User: The target is the sulfur relay protein DsrH from Piscirickettsia.

Target sequence: MTTLHLIQSSPYQSSALSRCLTQLENQDGILLLENGVYGACNAYSLSTQIHPLSSPCFALRADLTARGITDTDPMITMIDYQAFVDLIAQFDNSLTWS

Starting binder: SIDRGATAMRVLARGVMAYDDPDYIRKFLKQMVKLAGQIDEPQAREIRRRIEEILAEDRPPIEDVRERLLRIPEDHEDLLGDFRASLQ

Computed backbone of the complex, before any changes:
């Protein structure tokens, strides 16, 4: 059973991402959206906290653009709404953390 | 906090409003039905039922689909306040 975890709040203001990281299982994915896209900032260095081969990590491009975030961690795959619908369909279920 | 589908459903609804490709609109709606089925609330069951009615129709006009989605929050404001805001 695989889960896509949606992170809705900033790691600078919330423990949502850190709580999610403690509960990741094999083949789970992470999607950063809304204020959660601050976890994609290069300065946050998410790549030092997870292994991308075991948990792929994505961020919604629209939310990055709205916040002016341009210097992102290279492990993060930026996706649009079309890619989002294809992505979420690949997982058995989803949970949103905030 | 954790939610099981409301946030993902809002993002999918934005996809329905943003794109004119009927194949992607149908994909967005199908995933909304799946997510509504994961929410154990009477209002989510009604949302699912109304979207399933749209999916059962043979190629409804895109404008009609969008209008019907906008009416769902009006009928179920207690659950859907954030949903309505995201569609405007």
């Amino acid at each position: 059973m695989t889960t896509l975890h949606l992170i809705q709040s900033s790691p600078y203001q919330s423990s949502a991402l850190s709580r999610c990281l403690t509960q990741l299982e094999n083949q789970d994915g992470i999607l950063l959206l809304e204020n959660g896209v601050y976890g994609a900032c290069n300065a946050y260095s998410l790549s030092t906290q997870i292994h991308p081969l075991s948990s792929p990590c994505f961020a919604l491009r629209a939310d990055l653009t709205a916040r002016g975030i341009t210097d992102t961690d290279p492990m993060i795959t930026m996706i649009d709404y079309q890619a989002f619908v294809d992505l979420i369909a690949q997982f058995d279920n989803s949970l949103t953390w905030s | 906090s954790i939610d099981r589908g409301a946030t993902a459903m809002r993002v999918l609804a934005r996809g329905v409003m943003a794109y004119d490709d009927p194949d992607y609109i149908r994909k967005f709606l199908k995933q909304m039905v799946k997510l509504a089925g994961q929410i154990d609330e009477p209002q989510a069951r009604e949302i699912r039922r109304r979207i399933e009615e749209i999916l059962a129709e043979d190629r409804p006009p895109i404008e009609d689909v969008r209008e019907r989605l906008l009416r769902i929050p009006e009928d179920h404001e207690d659950l859907l306040g954030d949903f309505r805001a995201s569609l405007q």

Expert: All structures and outcomes here come from comparing computed predictions, not from measurements.

User: Does Y24L in the binder sacrifice binding strength?

Expert: No, predicted strength improves, making this the running best. In helix 2, Y24 lies against target Q82 and V85 and hydrogen-bonds to D86, while leucine keeps only Q82. Gains elsewhere may outweigh that loss: binder R14 forms a salt bridge with target E34, and binder Y19 hydrogen-bonds to the backbone of target Q82.

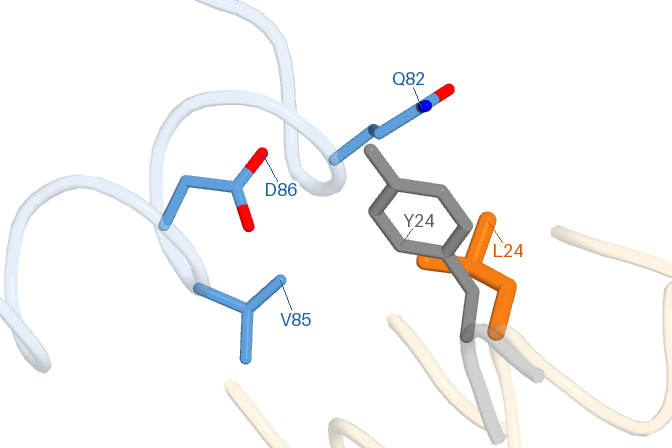
Y24L beside target Q82, V85 and D86, with the old side chain gray, the new one orange and target residues blue. The close-ups each come from a single predicted structure, whose polar contacts are dashed; the description keeps to bonds found in a majority of the models.

User: How should L12H with K27I rank against the running best?

Expert: Far below it, with no reliable binding pose predicted. L12 in helix 1 normally rests on target F84 and V85, and K27 in helix 2 meets target V85 and pairs with D86. A polar ring on a hydrophobic patch and a lost charge could both hurt.

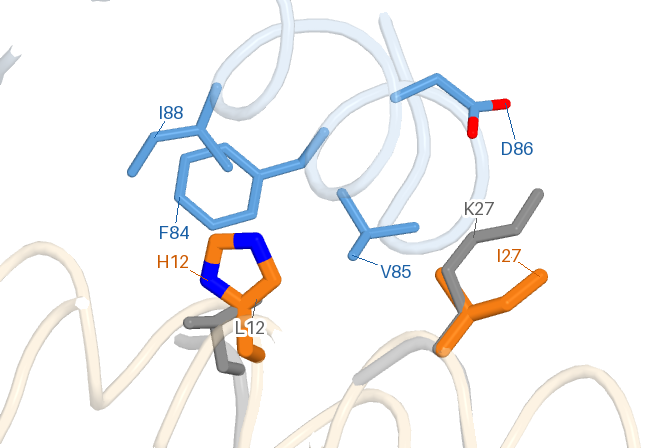
L12H and K27I overlaid on the earlier pose, with target F84, V85, D86 and I88.

User: Does V11I with Q31M weaken or strengthen the association?

Expert: It weakens the modelled association. Position 11 in helix 1 still touches target L60, Y81 and F84, and position 31 in helix 2 still touches target V85, I88 and A89, so the contacts leave the decline unexplained.

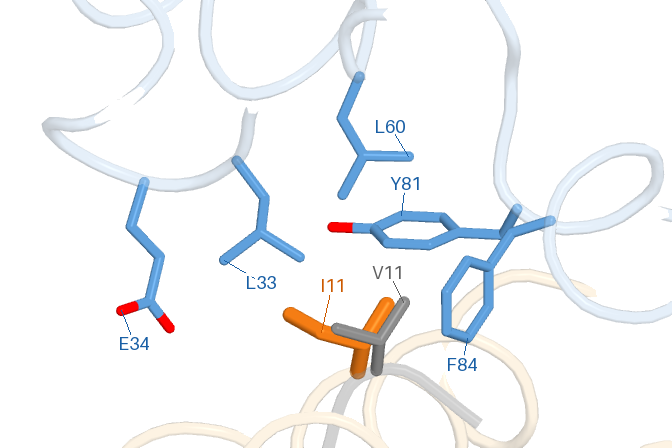
V11I among target L33, E34, L60, Y81 and F84.

User: What is the effect of I2F with R10E?

Expert: Negative, and strongly so in the prediction. In strand 1, phenylalanine keeps isoleucine's contacts with target L95 and W97. In helix 1, R10E replaces a salt bridge to target E34 with a like charge that probably repels it. The binder shifts, gaining contacts through helix 1, but its S1 and D3 lose their backbone hydrogen bonds to target S98 and T96.

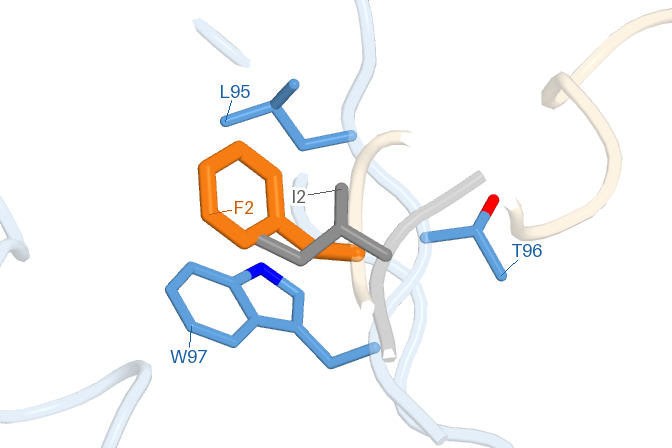
I2F beside target L95, T96 and W97.

User: Up, down or flat: how does R4Q with L12F affect binding?

Expert: Down, as computed. Binder loop position 4 touches target L95 either way. F12 reaches target I88 as well as F84 and V85, but binder V11 leaves target L60, and both polar contacts gained with Y24L disappear. The larger ring may nudge helix 1 out of place.

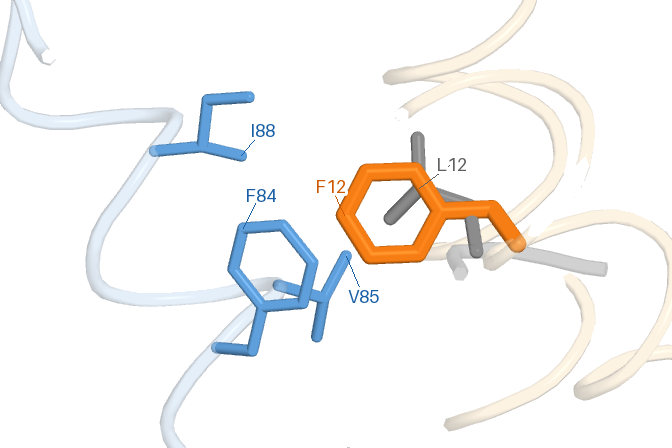
L12F beside target F84, V85 and I88.

User: What would you anticipate from T7I with G15I?

Expert: A large predicted decline, with no dependable pose. Both sit in helix 1, where T7 hydrogen-bonds to target Q8 and touches L33 and T96, and G15 grazes target Y81. Isoleucine lacks threonine's hydroxyl and may not fit where glycine does.

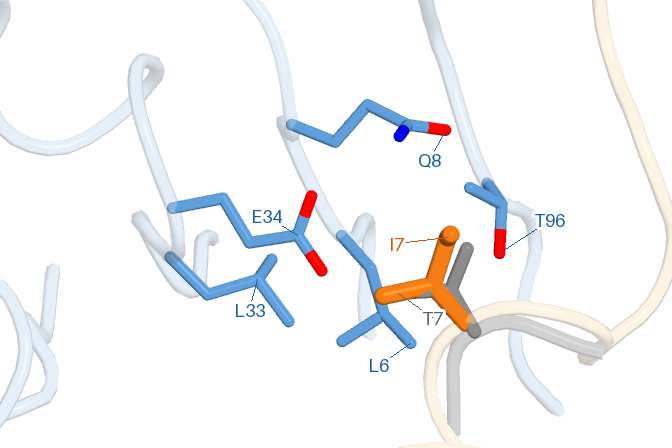
T7I among target L6, Q8, L33, E34 and T96.

User: Does R10E with L35K cost binding strength?

Expert: Yes, much predicted strength is lost. The salt bridge from binder R10 to target E34 goes again. In helix 2, L35 sits against target I88, a hydrophobic neighbor that charged lysine hardly reaches. Both R10E mutants fare badly, which implicates the charge reversal without isolating it.

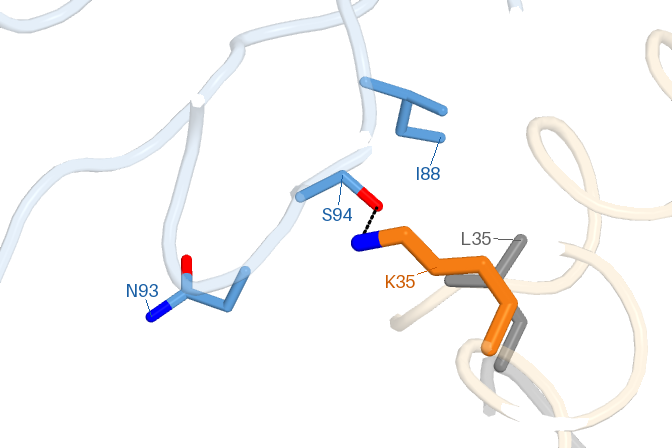
L35K near target I88, N93 and S94.

User: Where does A8L with R14N rank?

Expert: Far below the running best, and the predicted placement is uncertain. In helix 1, A8 lightly brushes target L6, F84, I88, S94 and T96, a space that may be too tight for leucine. Binder R14 pairs with target E34 and leans on Y81, roles that short, neutral asparagine is unlikely to fill.

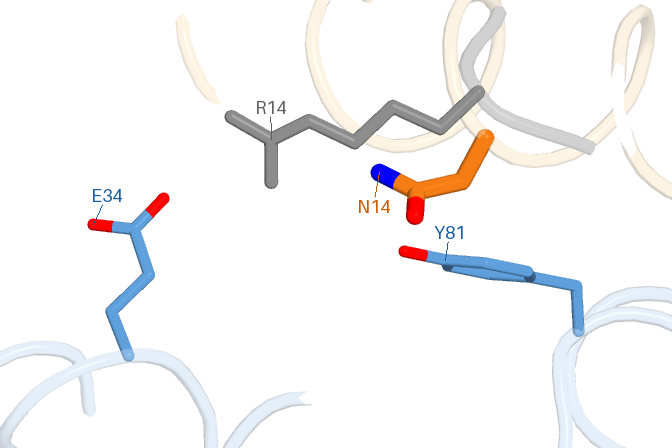
R14N overlaid on the earlier pose, with target E34 and Y81.

User: Does Y19T with L24Y loosen or tighten the association?

Expert: It is predicted to tighten it, and becomes the running best. In the binder's loop, T19 keeps contact with target Q82 but gives up tyrosine's hydrogen bond and its contact with target Y81. Restored Y24 regains target V85 and the hydrogen bond to D86. This design differs from the start only by Y19T, so threonine accounts for the net gain since then, though its contacts do not show why.

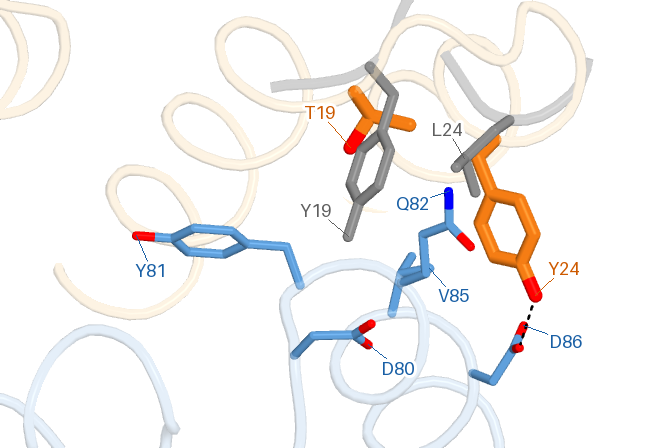
L24Y and Y19T beside target D80, Y81, Q82, V85 and D86.

User: What is the verdict on R4K with A8L?

Expert: Negative, by a wide computed margin, and no pose is trustworthy. Binder R4 touches target L95, and lysine preserves its charge. Suspicion therefore falls on A8L, again possibly crowding target L6, F84, I88 and S94, although it is not tested alone.

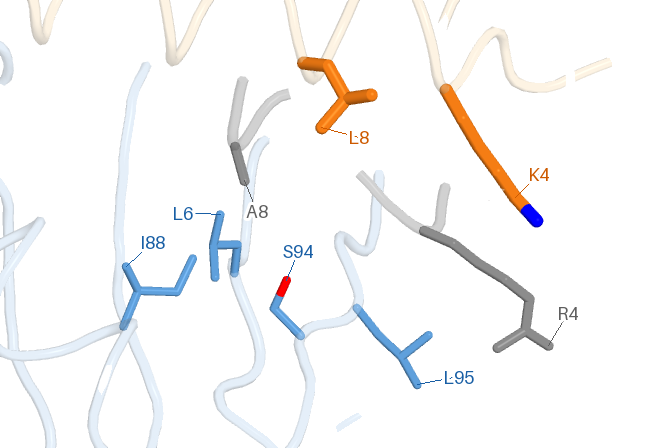
R4K and A8L overlaid on the earlier pose, with target L6, I88, S94 and L95.

User: Is binding up, down or flat with I2Y and Y24M?

Expert: Predicted binding is down. Y2 loses isoleucine's hydrophobic hold on target L95 and W97, while M24 keeps target Q82 but loses V85 and D86. Binder R14 also switches from target E34 to D63. Either mutation could be responsible.

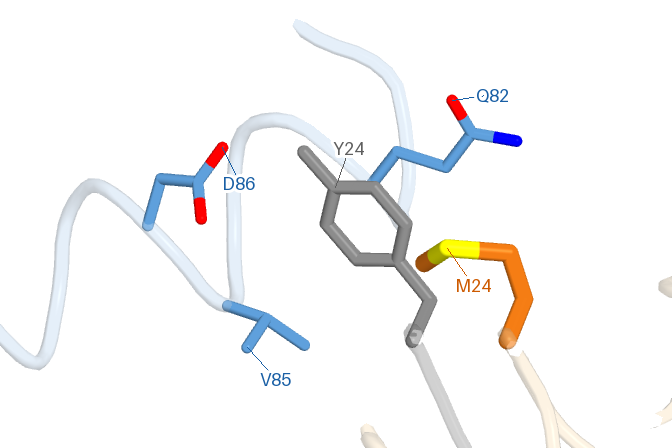
Y24M beside target Q82, V85 and D86.

User: What would you expect from M9I with P73F?

Expert: A predicted improvement, which becomes the running best. Neither position 9 in helix 1 nor 73 in helix 4 contacts the target consistently, before or after, so the effect may come through the binder's own fold. Binder T7 trades packing on target L33 for Q8, binder V11 trades target Y81 for L33, and binder R14 adds a salt bridge to target D63.

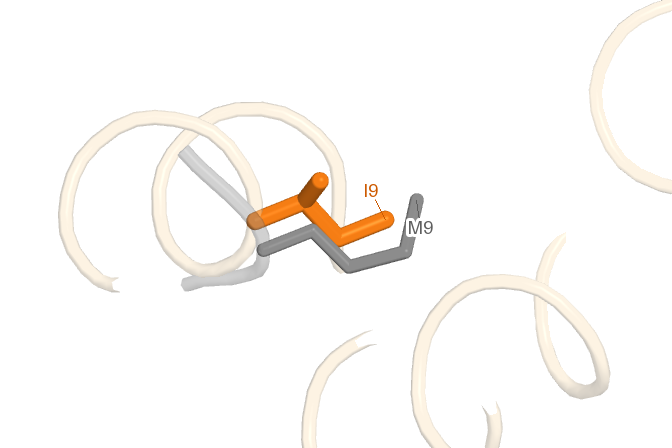
M9I, with no target residue close enough to draw.

User: Does S1E with Y24H sacrifice strength?

Expert: Yes, modelled strength drops. In strand 1, E1 keeps the backbone pairing with target S98 but loses serine's additional hydrogen bond to it. H24 hydrogen-bonds to target Q82 but, perhaps because it is shorter than tyrosine, misses V85 and D86.

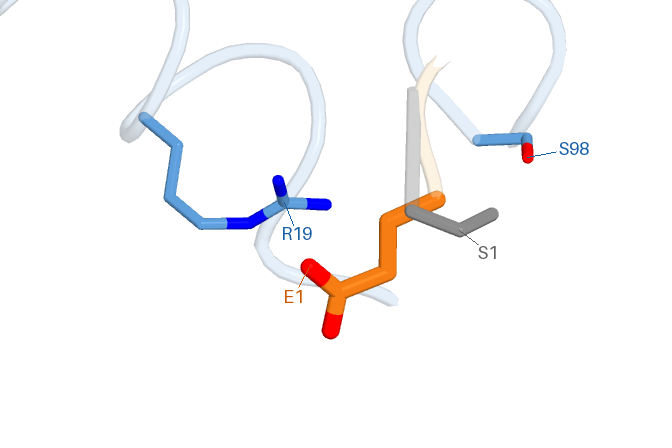
S1E near target R19 and S98.

User: How does F73Q rank against the running best?

Expert: About level in predicted binding, so F73 stays. Neither side chain steadily touches the target, though binder R14 loses its bonds to target D63 and Y81. The aromatic ring seems dispensable, suggesting that the earlier gain comes from M9I or from removing a proline from helix 4.

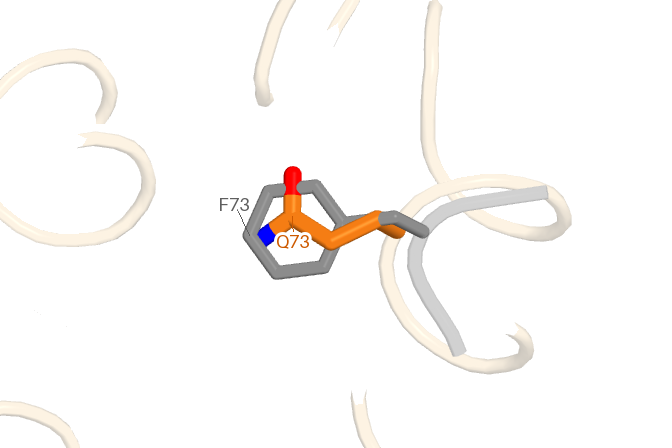
F73Q, with no target residue close enough to draw.

User: Does S1L with V11F weaken or strengthen binding?

Expert: It weakens predicted binding. L1 keeps only the backbone pairing with target S98. Binder V11 touches target L33 and F84, and phenylalanine adds L6, Q8 and E34. However, binder D3 and T7 stop packing against target T96 and Q8 respectively, so the ring may displace its neighbors.

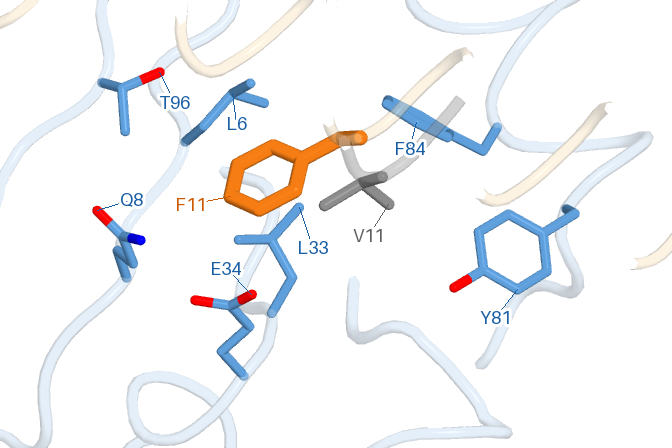
V11F among target L6, Q8, L33, E34, Y81, F84 and T96.

User: What does I2M with V11W do to binding?

Expert: Negative, with a large predicted loss. M2 retains target L95 and W97. W11 spreads beyond valine's contacts to target L6, Q8, E34 and T96, hydrogen-bonding to E34. Meanwhile binder R10 loses its salt bridge to that glutamate and binder T7 loses target Q8, again suggesting crowding.

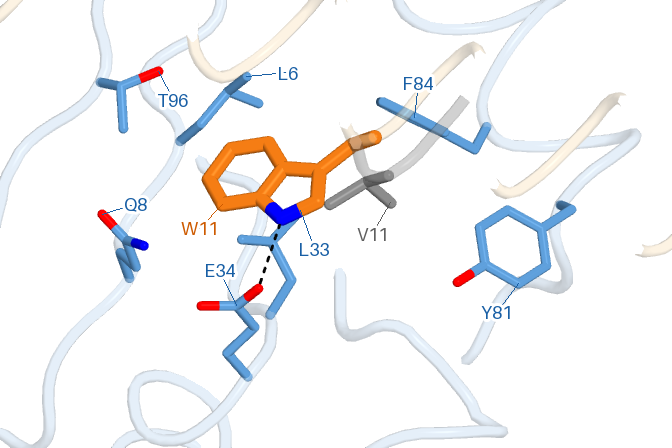
V11W among target L6, Q8, L33, E34, Y81, F84 and T96.

User: Up, down or flat for D3T with Q88V?

Expert: Flat in the prediction, so neither is kept. In strand 1, T3 loses aspartate's packing against target T96 but preserves the backbone hydrogen bond, which may matter more. The binder's last residue, 88, only skims target A66 either way.

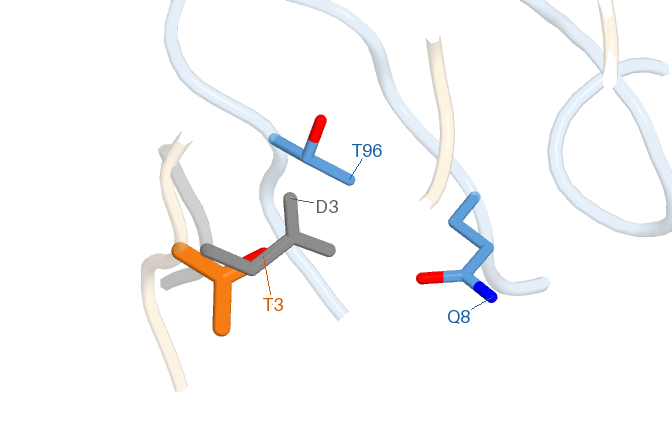
D3T near target Q8 and T96.

User: Which design is best overall?

Expert: The one carrying Y19T, M9I and P73F. It has a confidently modelled interface and is predicted to bind far better than the start.

Final binder: SIDRGATAIRVLARGVMATDDPDYIRKFLKQMVKLAGQIDEPQAREIRRRIEEILAEDRPPIEDVRERLLRIFEDHEDLLGDFRASLQ

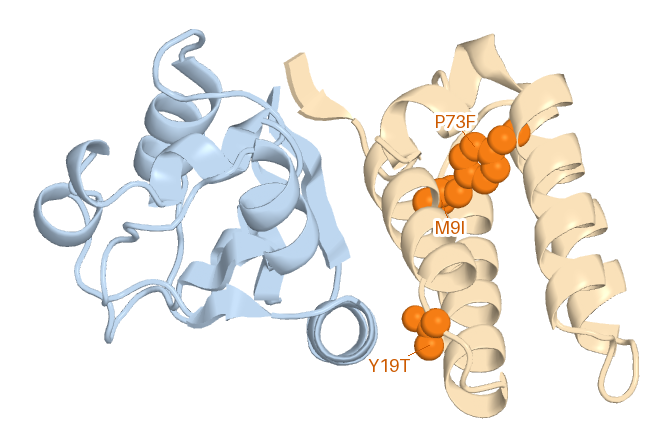
The final complex, with the target pale blue, the binder pale orange and side chains that differ from the start as orange spheres.

User: What does this target want from a binder?

Expert: The predictions favor a strand whose positions 1 and 3 pair with the backbone of target S98 and T96, with serine at 1 and hydrophobic I2 against target L95 and W97.

In helix 1, they favor polar T7 near target Q8, small residues at 8 and 15, and modest hydrophobic side chains at 11 and 12 over target L33, F84 and V85. Positive binder R10 and R14 meet target E34, with R14 also reaching D63.

Further along, binder T19 is preferred to tyrosine beside target Q82. Binder Y24, K27, F28 and Q31 cover the target helix from Y81 to I88, combining packing with polar bonds to D86, though leucine also serves at 24 alongside Y19.

The predictions disfavor negative charge at binder position 10, extra bulk at 8, 11 or 15, and rings at 12. These cautions rest on paired mutations, so each remains an inference.